# Mutating a nanobody against a DUF3846 domain-containing protein

The target, a DUF3846 domain-containing protein from Hyphomicrobiales: MMPGTMIFIDTDGHRDERTLKAAPKLEELQKMVGGYIQLVPLFSRVAHSSGMQKCVVLCNEDGKNLNMPLNREATRLWQLSAGKAPIQDVLVGPIVILFGDPSFMEAL

The starting nanobody binder, numbered sequentially along its chain: EVQLVESGGGQVETGGSLRLSCQASGSPISRYYPAWFRQRPGKEREFVATIGRSRGSTTYGSSVKGRFTISRDNAKSTVYLQMNSLKPEDTAVYYCYAVNFVEESWGQGTQVTVSS

Predicted starting complex, target first:
Amino acid sequence: MMPGTMIFIDTDGHRDERTLKAAPKLEELQKMVGGYIQLVPLFSRVAHSSGMQKCVVLCNEDGKNLNMPLNREATRLWQLSAGKAPIQDVLVGPIVILFGDPSFMEAL
Amino acid sequence: EVQLVESGGGQVETGGSLRLSCQASGSPISRYYPAWFRQRPGKEREFVATIGRSRGSTTYGSSVKGRFTISRDNAKSTVYLQMNSLKPEDTAVYYCYAVNFVEESWGQGTQVTVSS
């Protein structure tokens, strides 16, 4: 029934999944990643209990400058999403994965 | 939808420099999170650099950090990749990439050849 899914992954591996009726506001997303938002390049697919989902993934634009801790789980998922393309980089800080029907995604 | 066109590739000797450009049309680059990727001969496409929209924070793949600089000029709807201290290993097709919440797009690529 809900148009979108939001998955939060913290640096200690803690996950929180929410089904959302409406796109979250920018301020909520910024709070979750701890600053200004960056969309992670080539992190556009995620395996989910509902199947492989086309997604966007958000991180803190300044995470490395702020010395945020490595997010091992997010980094592994990024490489899995990129398939054979070697990323040779890491994600730091908490991340947010978003997917849903087109109206949800267009509202973000 | 955004269209991305790279330019500035060519042949250069080891130790040389090149600047690549990626011009966005159809939608301004300021609405996207841009990045550069490259595909070396016989290899898969790999991440090179990305730049943030808000503070302009940059991130680089480990093989180019310290030698390459990504930048953008929103007024010209253009993203740049300044490549210094080029090595033969940097020989590749370089691709511009852009993503937002709705779409992602790739350029067609520009060839960079670094001769020894």

Every structure and outcome here comes from comparing computationally predicted interfaces, with nothing measured in the lab.

## 1. Positions 33 and 99

The binder's Tyr33, in CDR1, rests against target Gln38 and Leu39, and its Val99, in CDR3, also meets Leu39. True or false: mutating tyrosine 33 to histidine and valine 99 to glutamate weakens predicted binding?

True, by a wide margin, so the starting design remains the incumbent. No reliable complex emerges. A negative charge beside a leucine may be costly, but either mutation could be responsible.

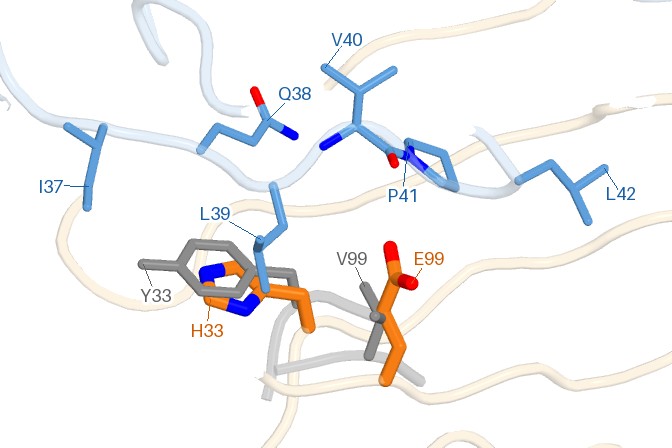
Tyrosine 33 to histidine and valine 99 to glutamate near target Gln38 and Leu39, with old side chains gray, new ones orange and target residues blue. The close-ups each come from a single predicted structure, whose polar contacts are dashed; a bond that most other predictions lack is treated as absent in the text.

## 2. Positions 51 and 57

In the binder's CDR2, Ile51 grazes target Gln38, while Ser57 hydrogen-bonds to target Glu61 and Asp62. How does a variant with isoleucine 51 to leucine and serine 57 to arginine compare with the incumbent?

Its predicted affinity falls far short, and its placement is uncertain. Arginine complements acidic residues in charge, but may not fit where a small serine does.

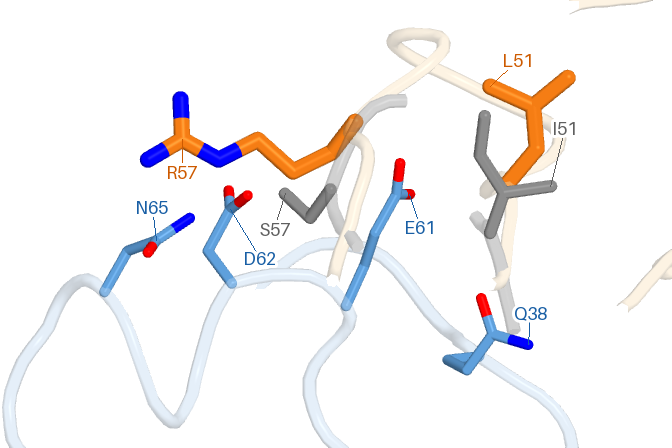
Isoleucine 51 to leucine and serine 57 to arginine, with target Gln38, Glu61 and Asp62.

## 3. Positions 100 and 102

In CDR3, Asn100 only brushes target Leu39 and Val56, and Val102 leans on target Glu106. How do asparagine 100 to serine and valine 102 to threonine alter the interaction?

The modelled interaction is enhanced, and this variant becomes the incumbent. Ser100 stays peripheral, Thr102 touches target Met105 as well as Glu106, and binder Glu104 gains a hydrogen bond to target Ser44. Threonine keeps valine's branched shape while offering a hydroxyl, which may suit this partly polar spot, though the two mutations cannot be separated here.

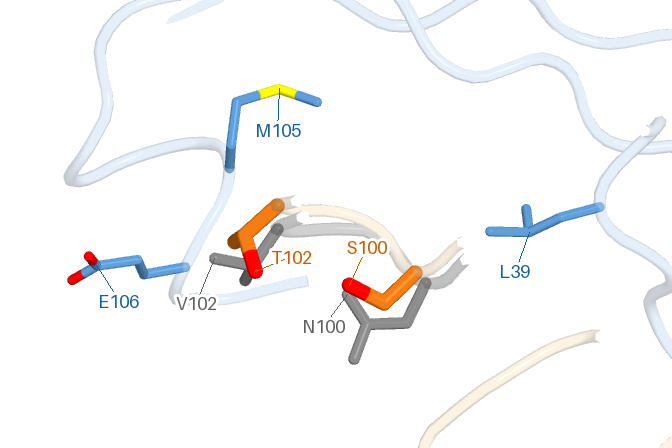
Asparagine 100 to serine and valine 102 to threonine, with target Leu39, Met105 and Glu106.

## 4. Positions 56 and 99

Binder Gly56 hydrogen-bonds through its backbone to target Glu61, and Val99 sits against target Leu39. Is binding gained or reduced with glycine 56 to isoleucine and valine 99 to tyrosine?

Sharply reduced, the prediction says, with no convincing arrangement of the two proteins. Both mutations add bulk, so crowding or a strained CDR2 turn is plausible.

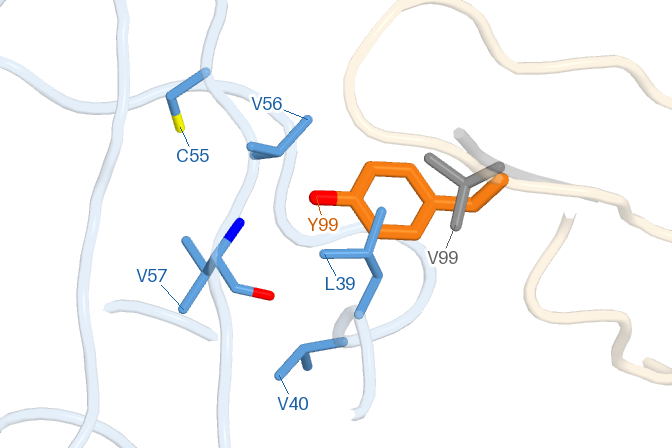
Valine 99 to tyrosine, overlaid on the incumbent's pose near target Leu39, Cys55 and Val56.

## 5. Position 99

The incumbent still has Val99 against target Leu39. If valine 99 to arginine is the only mutation, does binding go down?

No, predicted binding goes up, and Arg99 is carried forward. It keeps the Leu39 contact and adds a hydrogen bond to the backbone of target Cys55. Arginine's hydrocarbon stem probably does valine's job while its polar tip reaches a new partner.

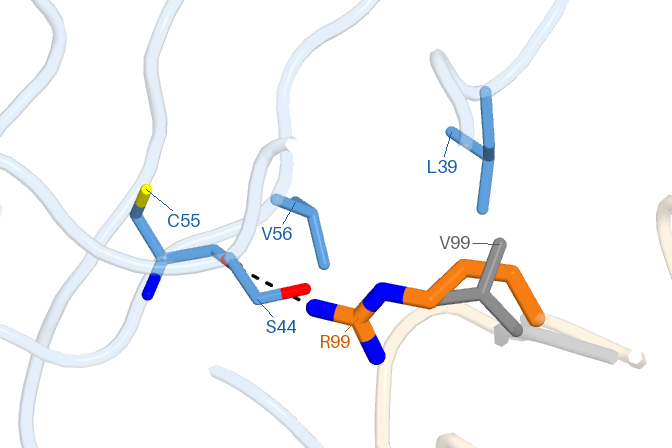
Valine 99 to arginine, with target Leu39, Ser44, Cys55 and Val56.

## 6. Positions 33 and 57

Binder Tyr33 covers target Gln38 and Leu39, and Ser57 bonds to the target's acidic pair, Glu61 and Asp62. What do tyrosine 33 to asparagine and serine 57 to lysine do to binding?

They severely impair it in the prediction, leaving no trustworthy contacts to inspect. Losing the aromatic ring could be the cause, as could replacing serine's short hydroxyl arm with a long chain.

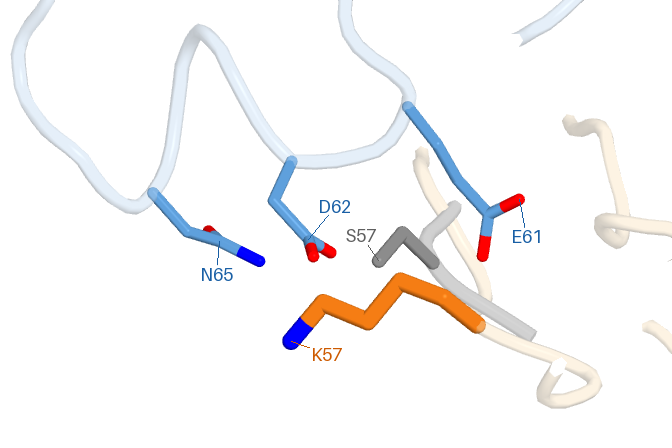
Serine 57 to lysine, with target Glu61, Asp62 and Asn65.

## 7. Positions 33 and 52

Binder Gly52 lies just within reach of target Gln38 and Glu61, near Tyr33's patch on target Gln38 and Leu39. Is it true that tyrosine 33 to isoleucine plus glycine 52 to tyrosine binds less well than the incumbent?

Yes, it is expected to bind far less well, and no dependable pose is found. Isoleucine may be a poor substitute for a flat ring, or position 52 may lack room for one.

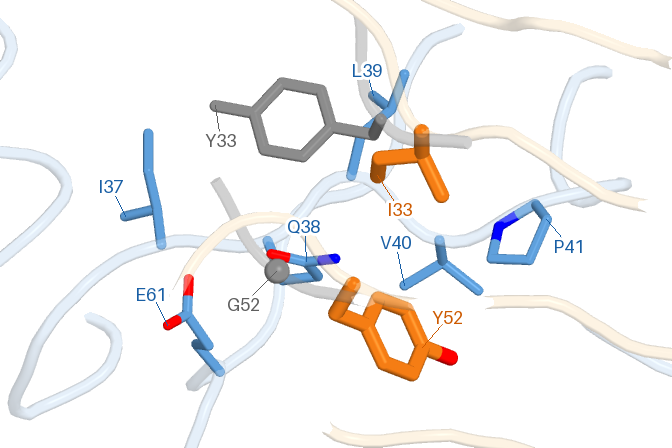
Tyrosine 33 to isoleucine and glycine 52 to tyrosine, with target Gln38, Leu39 and Glu61.

## 8. Position 100

Binder Ser100 makes only glancing contact with target Leu39 and Val56. How does serine 100 to arginine measure up against the incumbent?

Its computed affinity is far lower. The complex is too uncertain for contacts to explain why, but a large, charged residue may be unwelcome beside these hydrophobic side chains. Light contact does not make a position free to vary.

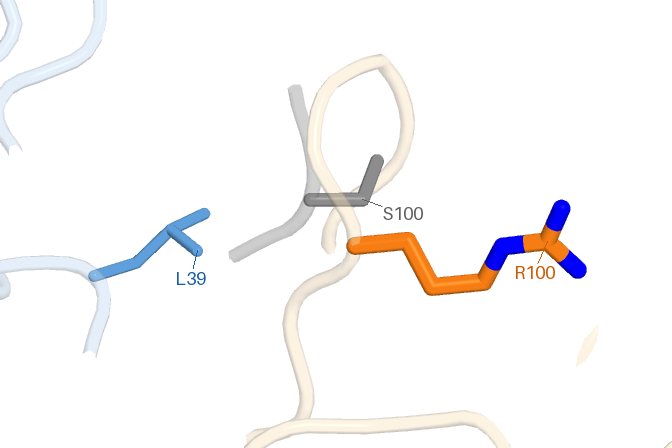
Serine 100 to arginine beside target Leu39.

## 9. Position 55

Arg55, in CDR2, lies against target Tyr36, forms a salt bridge with target Asp62 and bonds through its backbone to target Glu61. How does arginine 55 to threonine change the interaction?

The predicted interaction is diminished, so arginine stays. Thr55 keeps the packing and backbone bond, and makes hydrogen bonds to both acids. Binder Ser57 and Ser62 gain bonds to target Asn65 and Gln88, respectively, but Ser57 loses its backbone bond to Glu61. The new bonds apparently cannot repay that loss and the missing salt bridge.

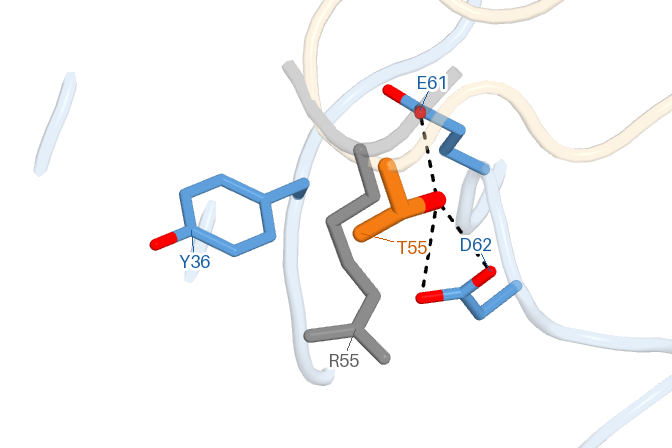
Arginine 55 to threonine, with target Tyr36, Glu61 and Asp62.

## 10. Positions 33 and 102

Binder Tyr33 contacts target Gln38 and Leu39, while Thr102 contacts target Met105 and Glu106. Do tyrosine 33 to aspartate and threonine 102 to valine raise or reduce binding?

They reduce modelled binding. Asp33 still touches Gln38 but trades packing against Leu39 for a hydrogen bond to its backbone, and Val102 loses Met105. Thinner packing at either site could explain the decline, despite new contacts from binder Arg55 and Phe101.

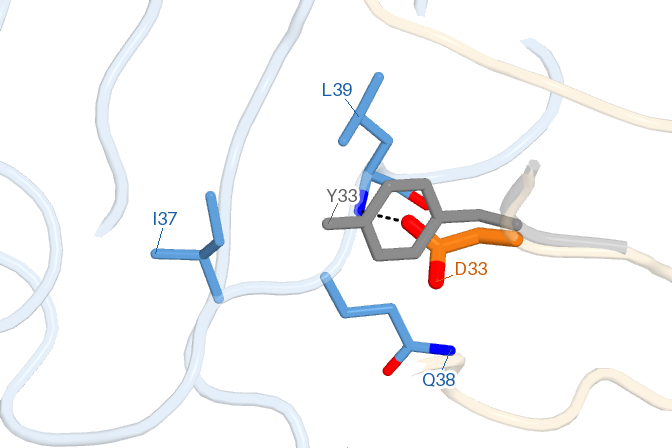
Tyrosine 33 to aspartate, with target Ile37, Gln38 and Leu39.

## 11. Positions 33 and 97

Tyr97, in CDR3, presses on target Pro41 and hydrogen-bonds to the backbone of target Leu42, while Tyr33 still covers target Gln38 and Leu39. With tyrosine 33 to aspartate and tyrosine 97 to alanine, does binding drop?

Yes, predicted binding drops steeply. Asp33 behaves as before, Ala97 makes no lasting contact, and other contacts shift, with binder Phe47 leaving Pro41. The fall exceeds that of the previous Asp33 variant, which suggests that Tyr97 matters.

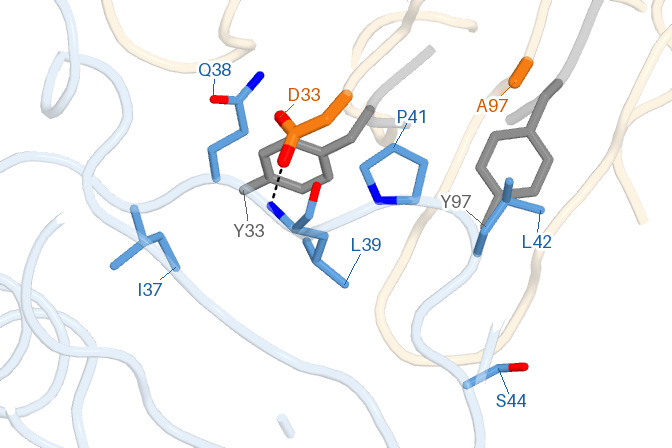
Tyrosine 33 to aspartate and tyrosine 97 to alanine, with target Gln38, Leu39, Pro41 and Leu42.

## 12. Positions 99 and 102

Binder Arg99 spans target Leu39 and the Cys55 backbone, and Thr102 meets target Met105 and Glu106. What is the effect of arginine 99 to isoleucine and threonine 102 to glycine?

Computed binding is greatly impaired. Ile99 retains Leu39 but cannot bond to Cys55, Gly102 has no stable partner, and binder Glu104 loses its bond to target Ser44. CDR3 seems to loosen at several points together.

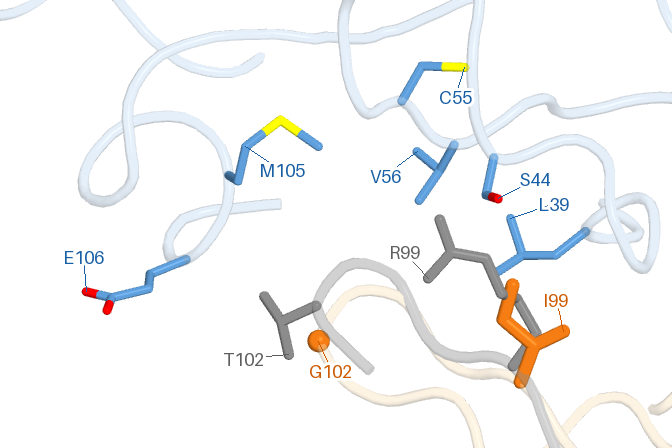
Arginine 99 to isoleucine and threonine 102 to glycine, with target Leu39, Cys55, Met105 and Glu106.

## 13. Positions 56 and 99

Binder Gly56 offers its backbone to target Glu61, while Arg99 engages target Leu39 and Cys55. True or false: glycine 56 to histidine with arginine 99 to methionine gives weaker predicted binding?

True, much weaker. His56 preserves the backbone bond and Met99 still touches Leu39, but the Cys55 bond disappears, as do those from binder Tyr97 and Glu104. Methionine may supply length without the needed polar tip, although histidine could share the blame.

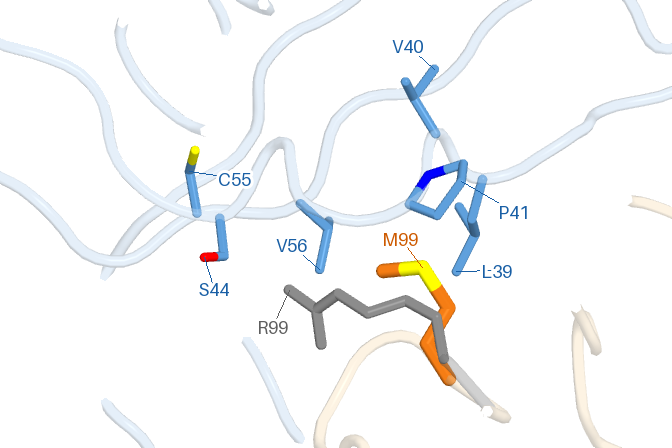
Arginine 99 to methionine, with target Leu39, Ser44 and Cys55.

## 14. Positions 54 and 59

In CDR2, Ser54 touches target Tyr36 and bonds through its backbone to target Glu61, while Thr59 rests on target Lys64. How does serine 54 to threonine plus threonine 59 to serine compare with the incumbent?

It outperforms the incumbent in predicted affinity and replaces it. Thr54 keeps the same partners, Ser59 hydrogen-bonds to target Lys64 and Asp89, and binder Thr50 now meets target Pro41. Serine's less hindered hydroxyl may orient better between the charges, but neither mutation is tested alone.

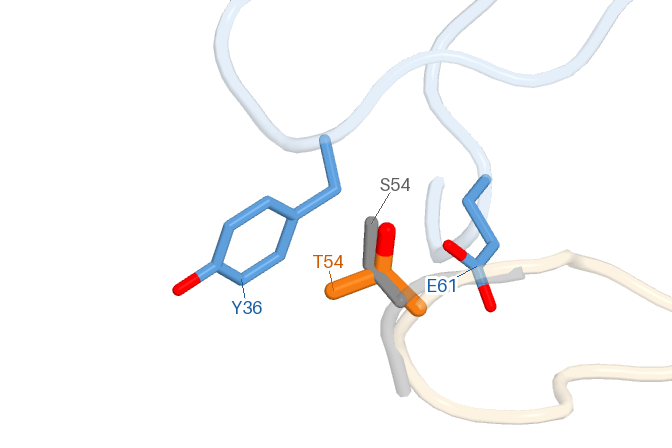
Serine 54 to threonine, with target Tyr36 and Glu61.

## 15. Position 97

Binder Tyr97 lies on target Pro41 and bonds to the backbone of target Leu42. How does tyrosine 97 to lysine affect the interaction?

The modelled interaction is drastically diminished, and the binder cannot be placed reliably. Aromatic rings pack well against proline, and a flexible, charged lysine probably cannot reproduce that fit.

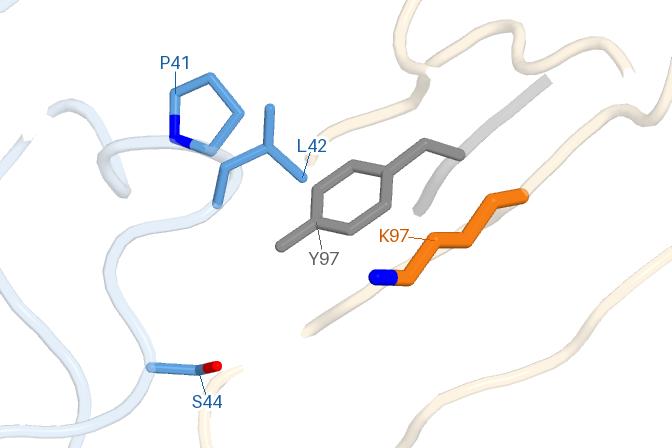
Tyrosine 97 to lysine, with target Pro41, Leu42 and Ser44.

## 16. Positions 50 and 51

In CDR2, Thr50 touches target Pro41, and Ile51's backbone bonds to target Gln38. Is binding gained or lost with threonine 50 to proline and isoleucine 51 to valine?

A great deal is lost, by prediction. Val51 keeps the bond, but Pro50 merely skims Gln38. Binder Ala35 also leaves Pro41, and framework Phe47 lets go of target Pro86 and Ile87. Proline may distort the strand and displace its neighbours.

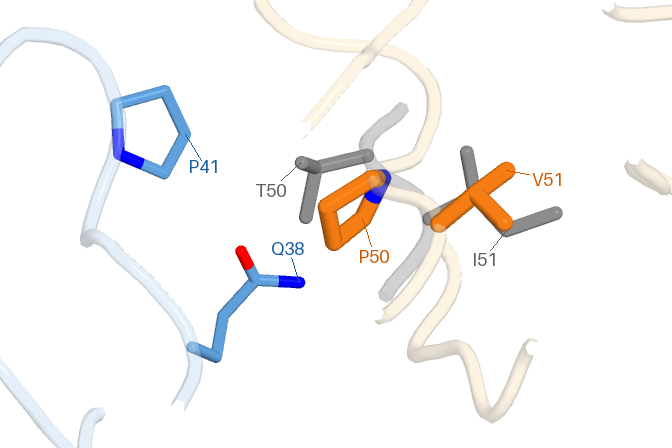
Threonine 50 to proline and isoleucine 51 to valine, with target Gln38 and Pro41.

## 17. Positions 52 and 101

Phe101, in CDR3, nestles among target Leu39, Val56, Leu58 and Leu108, while binder Gly52 hardly reaches target Gln38 and Glu61. What do glycine 52 to arginine and phenylalanine 101 to tryptophan do?

They heavily impair predicted binding, and no credible complex results. Tryptophan may overfill the hydrophobic pocket, or arginine may crowd CDR2.

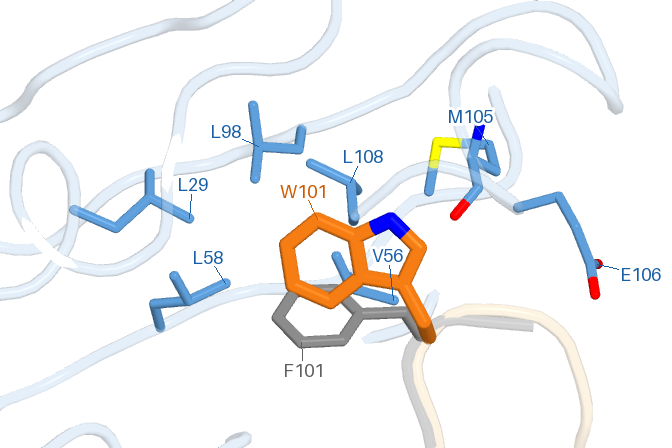
Phenylalanine 101 to tryptophan, overlaid on the incumbent's pose among target Val56, Leu58 and Leu108.

## 18. Positions 100 and 101

Binder Phe101 occupies that same pocket, with Ser100 at its edge by target Leu39 and Val56. With serine 100 to tyrosine and phenylalanine 101 to leucine, does binding go down?

Yes, expected binding plunges, and the pose is unresolved. Leucine may underfill the pocket, or tyrosine, like arginine earlier, may be too large for position 100.

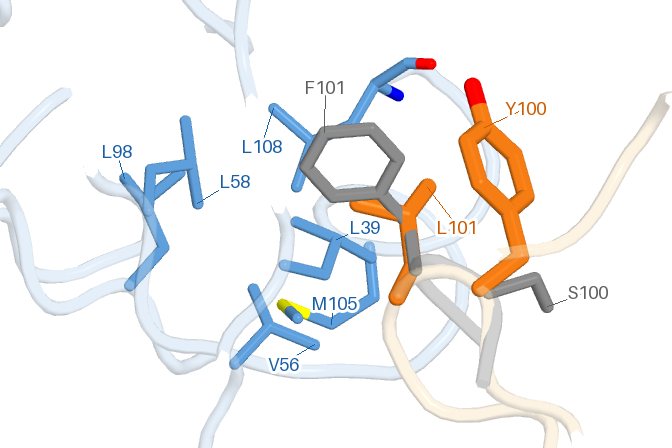
Serine 100 to tyrosine and phenylalanine 101 to leucine, overlaid on the incumbent's pose near target Leu39, Val56 and Leu58.

## What this target wants

The best design is variant 14, which is predicted to bind far better than the start. It carries serine 54 to threonine, threonine 59 to serine, valine 99 to arginine, asparagine 100 to serine and valine 102 to threonine.

Its sequence: EVQLVESGGGQVETGGSLRLSCQASGSPISRYYPAWFRQRPGKEREFVATIGRTRGSTSYGSSVKGRFTISRDNAKSTVYLQMNSLKPEDTAVYYCYARSFTEESWGQGTQVTVSS

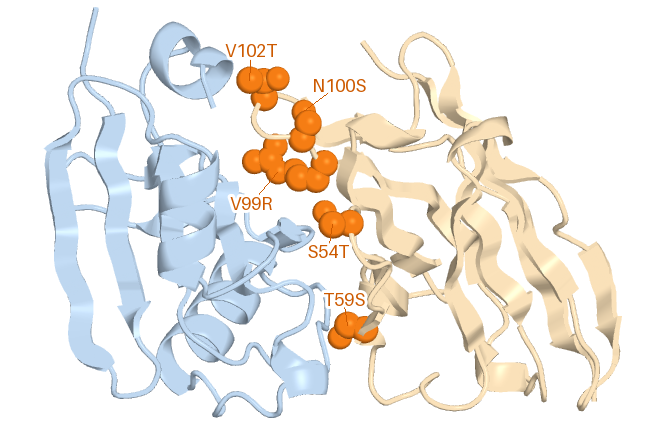
The final complex, with the target pale blue, the binder pale orange and the mutated side chains as orange spheres.

The predictions favor aromatic binder residues on the target's hydrophobic surface: Tyr33 on Leu39, Tyr97 and framework Phe37 and Phe47 around Pro41, and Phe101 in the leucine-rich pocket. They also favor arginine at binder positions 55, for a salt bridge to target Asp62, and 99, for packing plus a bond to the target's Cys55 backbone.

Elsewhere on the binder they lean toward small hydroxyl side chains, at 54, 57, 59, 100 and 102, though that evidence comes mostly from paired mutations. Single mutations argue against threonine at 55, lysine at 97 and arginine at 100. Paired ones caution against replacing Tyr33 or Phe101, enlarging Gly52 or Gly56, and putting proline at 50 or a long basic residue at 57. Positive charge appears to help only where it has both room and a partner within reach.